Q: A tyrosine on a helix of the target, urease subunit gamma, offers a binder both an aromatic ring and a hydroxyl. How does this nanobody meet it?

Target: MNLTPREKDKLLISMAAMVARRRLERGVKLNYPEAIALISDFVVEGARDGRPVAELMEAGAHVIGRSQVMEGVAEMIHDVQVEATFPDGTKLVTVHEPIR

Starting nanobody: QLQLQESGPGLVKPSETLSLTCTVSGGSVLFGILPAGWIRQPPGKGLEWIGHIILLGIRVMNPSLENRVTISVDTSKNQFSLKLSSVTAADTAVYYCARGRGDDPDDYHRGQGTLVTVSS

Co-folded model of the target and the binder:
């Protein structure tokens, strides 16, 4: 399988998000990389689905809550910027204060 | 042993762009989902995160600075860079590059820092 660097990054994010979701379902609080993966995967997949940038920016702040992450994680994640591929091209999605 | 070294001009004129490079040795600039980025400490103030990059296209940014900041990575040179546009005297600070060591949000490799002065 010959993946571009960007395709490999998307696969890594997708796998990390699946692990994070399984941990969340068991009641495990997420660490920093798990939280980032979950938010980023939501944006990447929403873009692939063709959801508008504005919708993803808003909805991305509701993917995980402060009670679902380890102490300190929410304060480390201010704005998450994701370059995501939409049906009509690559766009930047910024999720402001994603963990509330 | 992972080592980080800041390089770039120590003096920048107001309204110009501050440009710094961090050279990483003893490891890769991007390693899995470990963050790589920039911190600064203005005179007499605490440390302020500027932003960091995790993968090609995922960045976590300080919202007060994000309109003026570009963080980029050159994997072939094992370097990452900071550009801060439209600087003022308030941007005078010691600038540090940093790269995460693990899943602890407070556990980073940090360079020695470089003073950048914004002055006419």
């Amino acid at each position: 399988m010959n993946l571009t660097p960007r395709e490999k990054d998307k696969l890594l994010i997708s796998m990390a998000a699946m692990v994070a979701r399984r941990r969340l379902e068991r009641g495990v609080k997420l660490n920093y990389p798990e939280a980032i993966a979950l938010i980023s995967d939501f944006v990447v997949e929403g873009a692939r689905d063709g959801r508008p940038v504005a919708e993803l920016m808003e909805a991305g702040a509701h993917v995980i809550g402060r009670s679902q992450v380890m102490e300190g994680v929410a304060e480390m994640i201010h704005d998450v910027q994701v370059e995501a591929t939409f049906p009509d091209g690559t766009k930047l999605v910024t999720v402001h204060e994603p963990i509330r | 042993q992972l080592q980080l070294q800041e390089s770039g001009p120590g003096l920048v004129k107001p309204s110009e762009t501050l440009s710094l490079t961090c050279t990483v040795s003893g490891g890769s600039v991007l390693f899995g989902i470990l963050p790589a980025g920039w911190i600064r400490q203005p005179p007499g103030k605490g440390l302020e995160w500027i932003g960091h990059i995790i993968l090609l296209g995922i960045r976590v940014m300080n919202p007060s600075l994000e309109n003026r900041v570009t963080i980029s990575v050159d994997t072939s040179k094992n370097q990452f860079s900071l550009k801060l546009s439209s600087v003022t005297a308030a941007d005078t600070a010691v600038y540090y590059c940093a790269r995460g060591r693990g899943d602890d949000p407070d556990d980073y490799h940090r360079g020695q820092g470089t003073l950048v002065t914004v002055s006419s």

A: That is target Y32, counting sequentially along each chain rather than by an antibody scheme. Binder H52 hydrogen bonds to it. Further along CDR2, the backbones of binder G57, R59 and M61 pair with a target strand at E83, Q81 and D79, while CDR1 and CDR3 rest against nearby helices. Every structure and binding outcome here is computed, and none is measured.

Q: Call the best design so far the baseline. Binder L55 touches target D9 and I13, while binder D103 hydrogen bonds to target N31 and touches P33. Is the design with L55F and D103R a stronger binder?

A: No, it is predicted to be weaker. It has no reliable bound pose, so contacts cannot explain the loss, and neither substitution can be blamed alone.

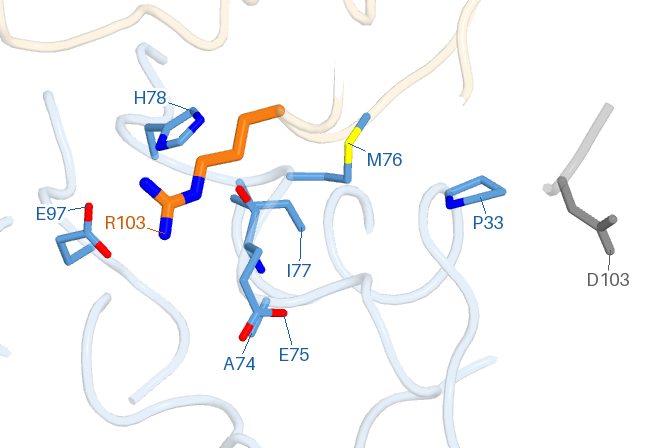
D103R overlaid on the earlier pose, with the old side chain gray, the new one orange, and target residues including P33, M76 and H78 blue. These views use one predicted model apiece and draw its polar contacts as dashes; the description keeps to bonds found in a majority of the models.

Q: Binder G57 meets target E83 through a backbone hydrogen bond alone. How does G57S fare?

A: It fares better in the prediction and becomes the baseline. Serine keeps the bond and also rests against E83, while binder L56 gains contact with target P5. Being less flexible than glycine, serine may steady the loop for strand pairing.

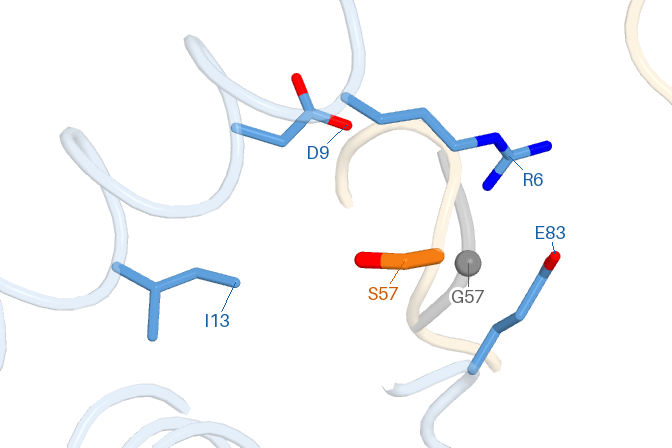
G57S with target R6, D9, I13 and E83.

Q: Binder I58 sits against target I13, I36 and S40. Does I58M improve binding?

A: No, predicted binding is far worse. Methionine keeps I13 and S40 but loses I36, and binder L56 loses target R6, despite contacts gained by binder I33, P35 and V60. Branched isoleucine probably fits between these helices better than a long, flexible chain.

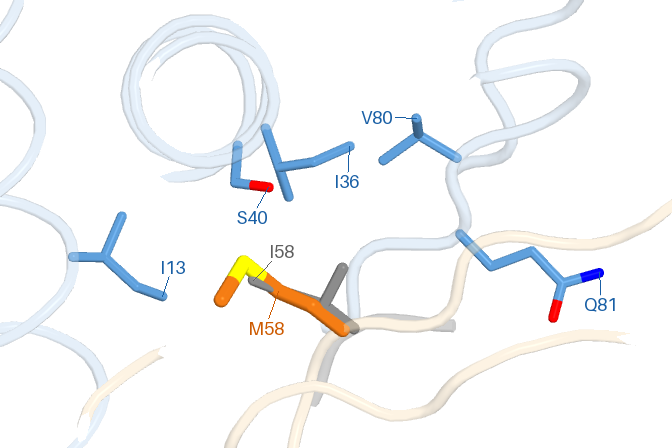
I58M with target I13, I36, S40, V80 and Q81.

Q: Binder L56 touches target P5, R6 and D9, its backbone bonding to R6 and D9. Binder M61 pairs with target D79 and leans on Q81. Would L56I with M61Y make binding worse or better?

A: Worse, as modelled. The side chains keep their neighbours, but the backbone bonds to target R6 and D79 disappear, as does binder E66's contact with D79. Binder S57 gains a hydrogen bond to target D9. This pair alone cannot show which substitution is costly.

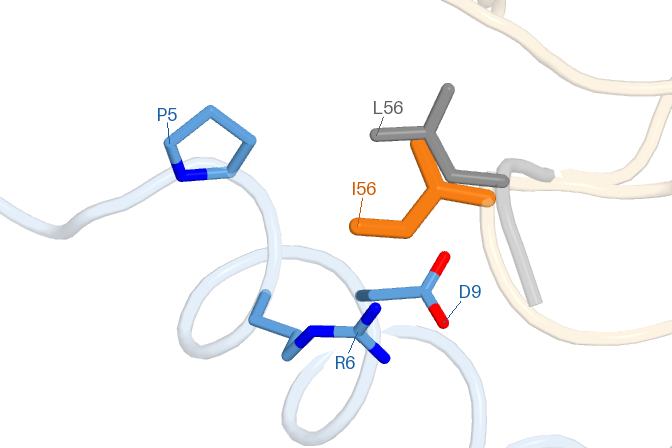
L56I with target P5, R6 and D9.

Q: What about M61Y alone, at that same spot beside target D79 and Q81: tighter, looser or the same?

A: Looser, by prediction. Tyrosine still touches Q81, but the backbone bond to D79 is again missing. The bulky ring may pry apart the end of the strand pairing, which could also explain the loss alongside L56I.

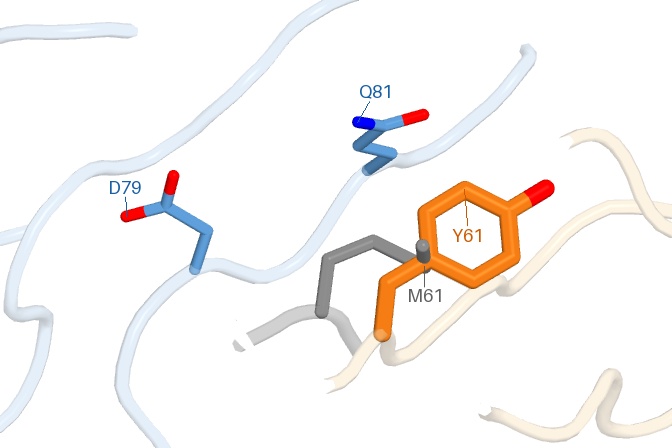
M61Y with target D79 and Q81.

Q: In CDR3, binder P105 lies against target Y32 and M76. Should P105W go into affinity maturation?

A: It is optional, since predicted binding seems unaffected, and the baseline keeps proline. Tryptophan retains those contacts and reaches target G72. There appears to be room here, with little reward for filling it.

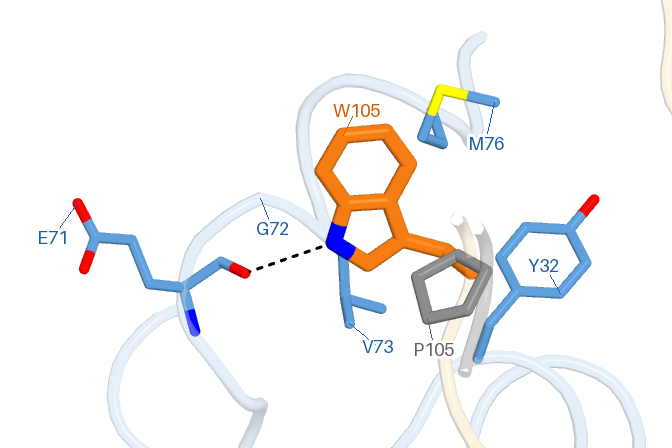
P105W with target Y32, E71, G72, V73 and M76.

Q: Binder L55 contacts target D9 and I13, while binder V60 only grazes target Y32, I36 and the stretch from M76 to V80. Is L55I with V60I a stronger binder?

A: No, it is computed to be weaker. Binder I55 keeps the same partners and I60 settles against target I36 and V80, but binder L56 no longer lies against target D9. Either new shape might nudge CDR2 out of place.

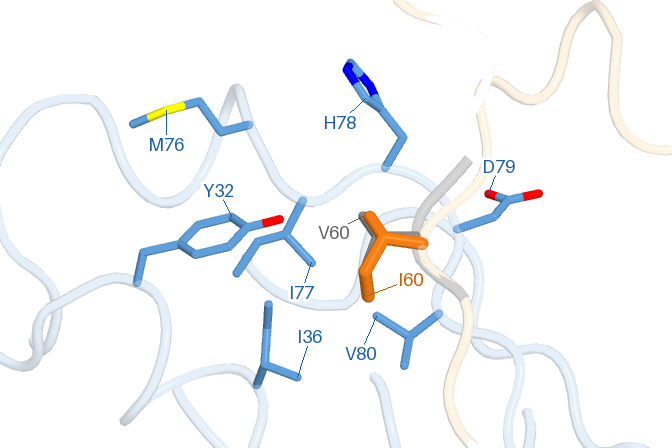
V60I with target Y32, I36 and M76 through V80.

Q: Binder S57 pairs with target E83 and rests against it. How does S57T compare with the baseline?

A: It fares about equally in the prediction, so serine stays. Threonine holds on to E83 and adds target R6, while binder L56 loses R6. The exchange may simply cancel out.

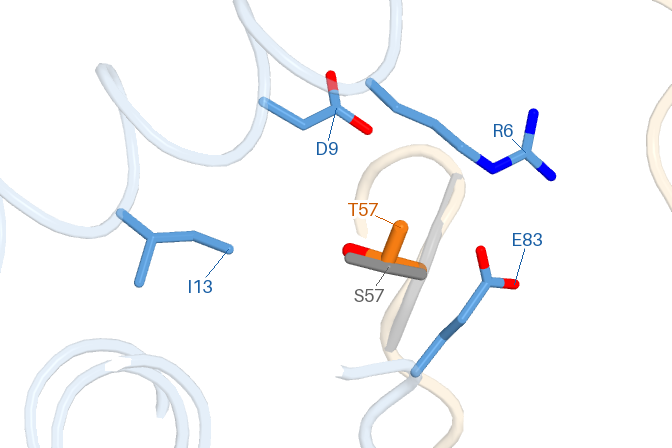
S57T with target R6, D9, I13 and E83.

Q: Binder R59 pairs through its backbone with target Q81. Does R59M make it bind better?

A: No, it is expected to bind worse. Methionine keeps the bond and even adds contact with Q81, so the contacts do not explain the drop. Arginine's positive charge may matter beside a target strand carrying D79 and E83.

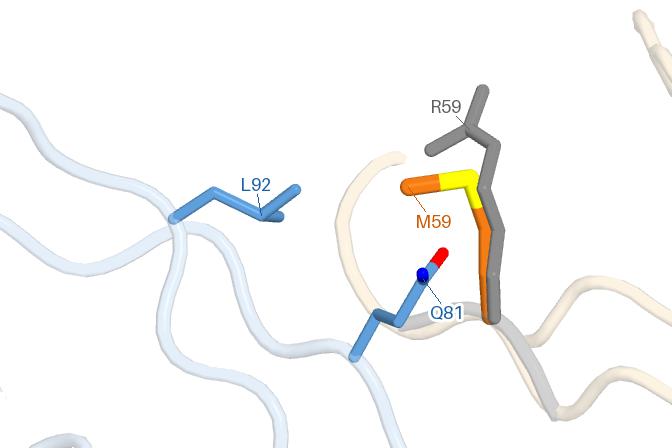
R59M with target Q81 and L92.

Q: In this baseline, binder D103 only brushes target N31, Y32 and P33, and binder S57 sits at target E83. Would S57T with D103G be worse or better?

A: Neither, as predicted, and the pair is not kept. Binder G103 forms a backbone bond with target Y32, and T57 again takes over target R6 from L56. Binder P35 and R59 gain contact with target Y32 and Q81, respectively. Since S57T alone is neutral, the aspartate side chain looks dispensable.

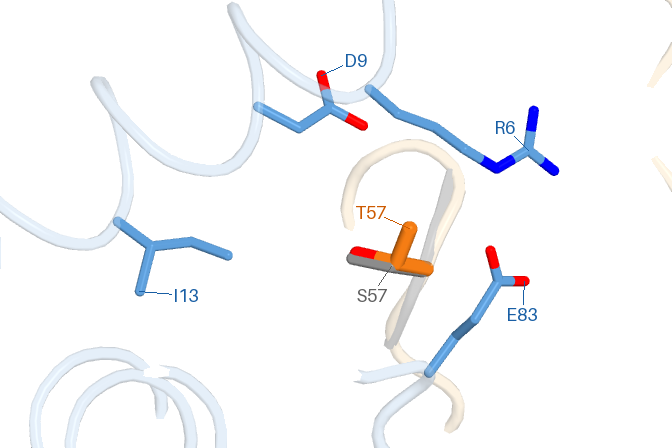
S57T, from the design that includes D103G, with target R6, D9, I13 and E83.

Q: Back at binder R59, the backbone partner of target Q81, what is the verdict on R59Q?

A: Looser binding is predicted, although the backbone bond survives. Polar glutamine and nonpolar methionine both fall short, which suggests that the charge they both lack is what counts.

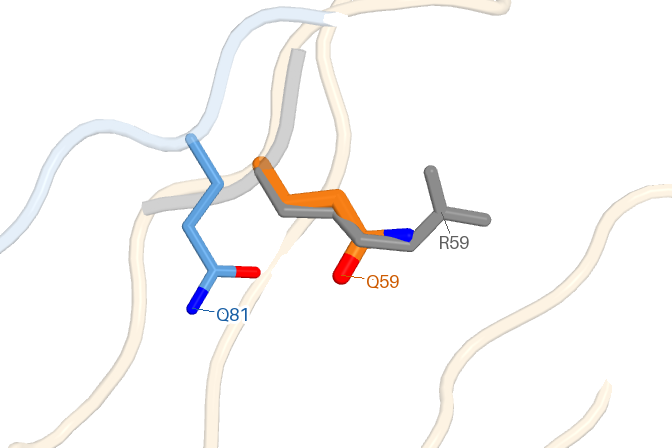
R59Q with target Q81.

Q: Binder V60 sits loosely among target Y32, I36 and M76 through V80. Should V60T be taken forward?

A: No, it seems to undermine predicted binding. Threonine touches target V80, but target D79 loses its backbone bond with binder M61 and its contact with binder E66. Threonine is about valine's size, so the likely trouble is a hydroxyl in largely nonpolar surroundings.

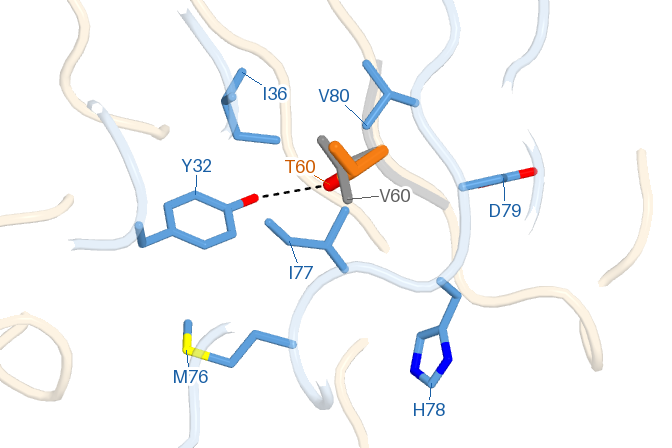
V60T with target Y32, I36 and M76 through V80.

Q: In CDR1, binder I33 touches target P33. Is the binder stronger with I33M plus V60Y, at that same lightly touching valine?

A: No, it is predicted to be far weaker, and no dependable pose emerges. Tyrosine may be too large for the space beside the target strand, but its effect cannot be separated from that of I33M.

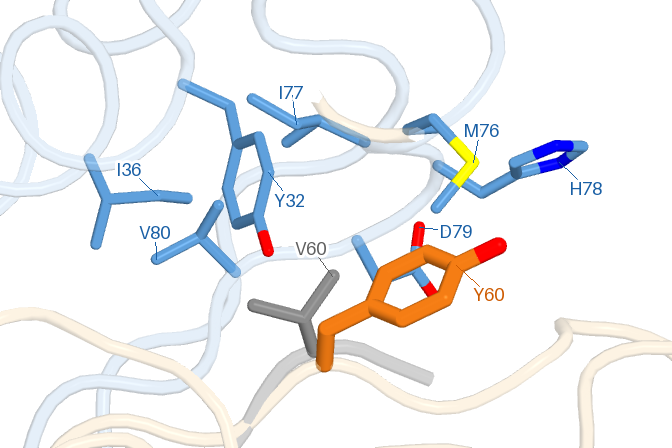
V60Y with target Y32, I36 and M76 through V80.

Q: Binder D106, in CDR3, has no consistent contact with the target. How does D106R fare?

A: It fares far better in the prediction and joins G57S in the baseline. Arginine reaches target M76, and its long side chain suits lying along a methionine. Reversing the charge may also help near target E71, though no salt bridge is seen.

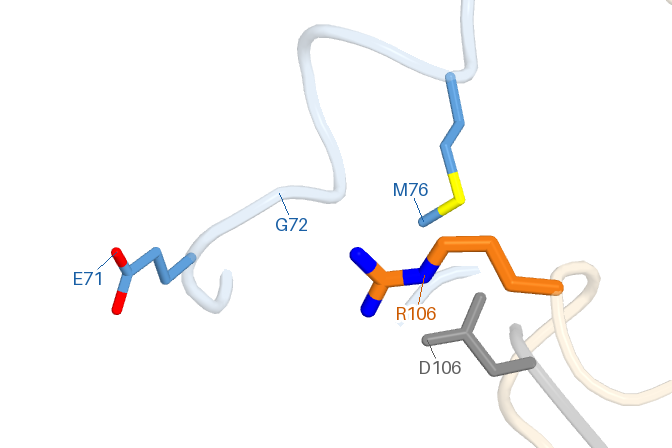
D106R with target E71, G72 and M76.

Q: Binder M61 still bonds to target D79 and leans on Q81. Does M61H improve binding?

A: No, modelled binding is far worse. Histidine only skims target H78, D79 and Q81, and the backbone bond is gone. As with tyrosine, a rigid ring seems unable to lie along the strand the way methionine does.

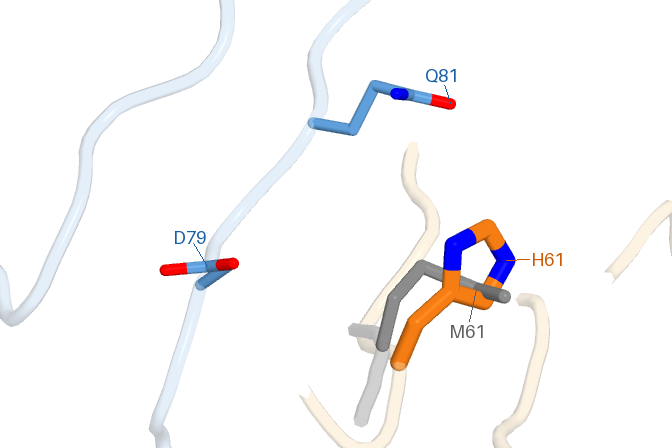
M61H with target D79 and Q81.

Q: Binder I33 touches target P33, and binder I54 touches target I36. Would I33F with I54L make binding worse or better?

A: Better, as computed, and both enter the baseline. Binder F33 spreads across target L12, I13, A16, P33 and A37, while binder L54 makes only glancing contact with target Y32 and I36. A ring covering that hydrophobic patch is a plausible reason, but neither substitution appears alone, so the gain belongs to the pair.

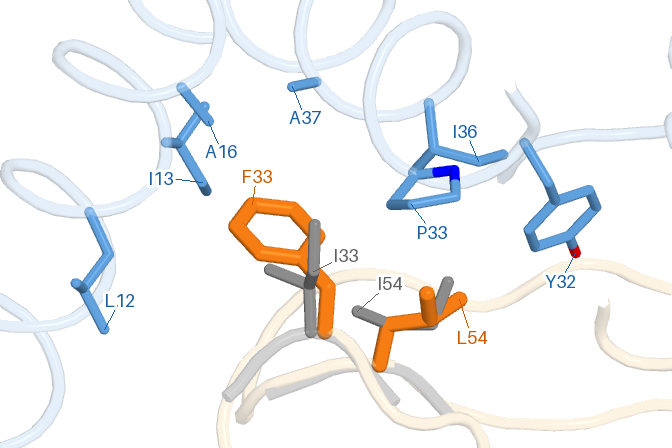
I33F and I54L with target L12, I13, A16, Y32, P33, I36 and A37.

Q: In this baseline, binder D103 hydrogen bonds to target N31 and lies against N31 and P33. Is D103N tighter, looser or the same?

A: About the same, by prediction, so aspartate stays. Asparagine keeps both neighbours without the hydrogen bond, suggesting that neither that bond nor the negative charge contributes much.

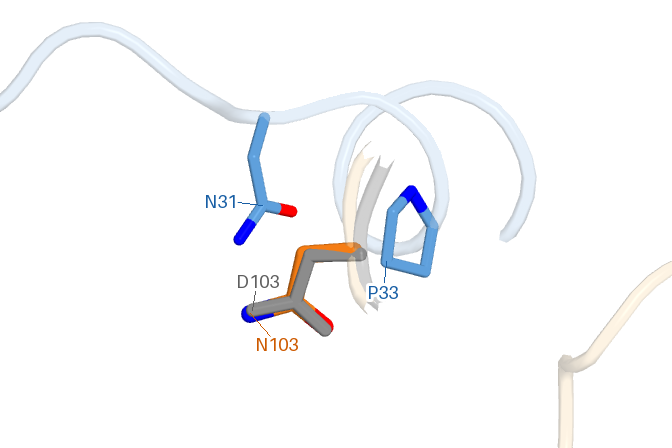
D103N with target N31 and P33.

Q: Binder L55 rests on target D9 and I13. Does L55H belong in affinity maturation?

A: No, it is predicted to weaken binding. Histidine hydrogen bonds to target D9 and touches L12 but leaves I13. Binder S57 also bonds to D9, while binder L56 stops resting against it. The new polar bonds apparently do not repay the lost nonpolar contact.

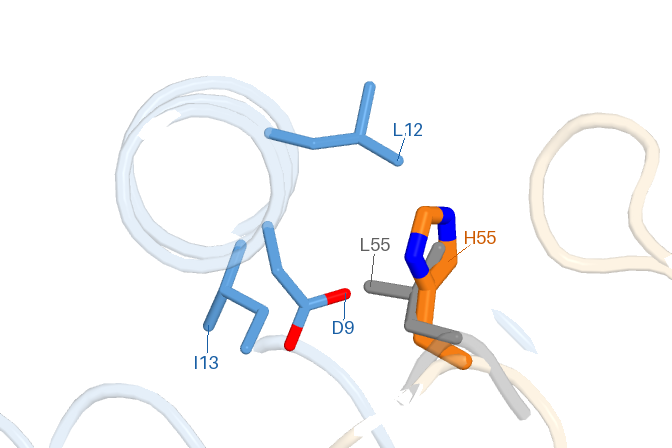
L55H with target D9, L12 and I13.

Q: Which design ranks best overall?

A: The one carrying I33F, I54L, G57S and D106R. It is predicted to bind far better than the start, with a confidently modelled interface.

Its sequence: QLQLQESGPGLVKPSETLSLTCTVSGGSVLFGFLPAGWIRQPPGKGLEWIGHILLLSIRVMNPSLENRVTISVDTSKNQFSLKLSSVTAADTAVYYCARGRGDDPRDYHRGQGTLVTVSS

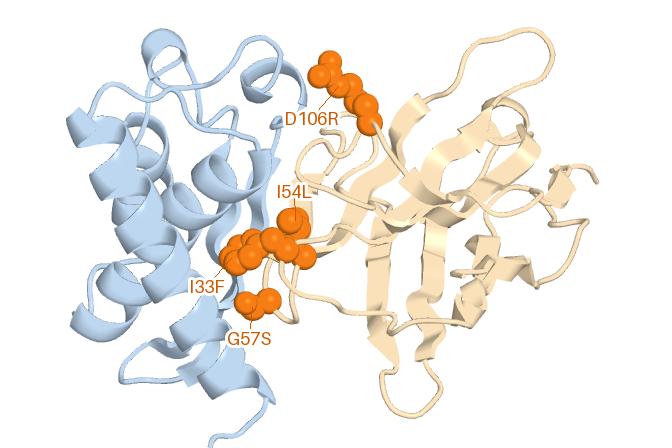
The whole final complex, with the target pale blue, the binder pale orange, and the side chains of I33F, I54L, G57S and D106R as orange spheres.

Q: What does this target want from a binder?

A: The predictions favor a CDR2 backbone paired with the target strand at D79, Q81 and E83. Along that stretch of the binder, they prefer serine or threonine at 57, isoleucine at 58, positively charged arginine at 59, small nonpolar valine at 60 and flexible methionine at 61. The best design also keeps binder H52 bonded to target Y32, and leucines at 55 and 56 against the target helix bearing D9.

Outside CDR2, they favor arginine at binder 106 beside target M76, and phenylalanine at binder 33 over the hydrophobic helical patch, at least when accompanied by L54. Binder 103 accepts asparagine or glycine, and 105 accepts tryptophan, without gain.

They argue against rings at binder 61, methionine at 58, uncharged replacements at 59, and polar side chains at 55 or 60. Larger residues at 60 also look risky, though they appear only alongside other substitutions. An added contact is no guarantee of better predicted binding, especially when the strand pairing suffers.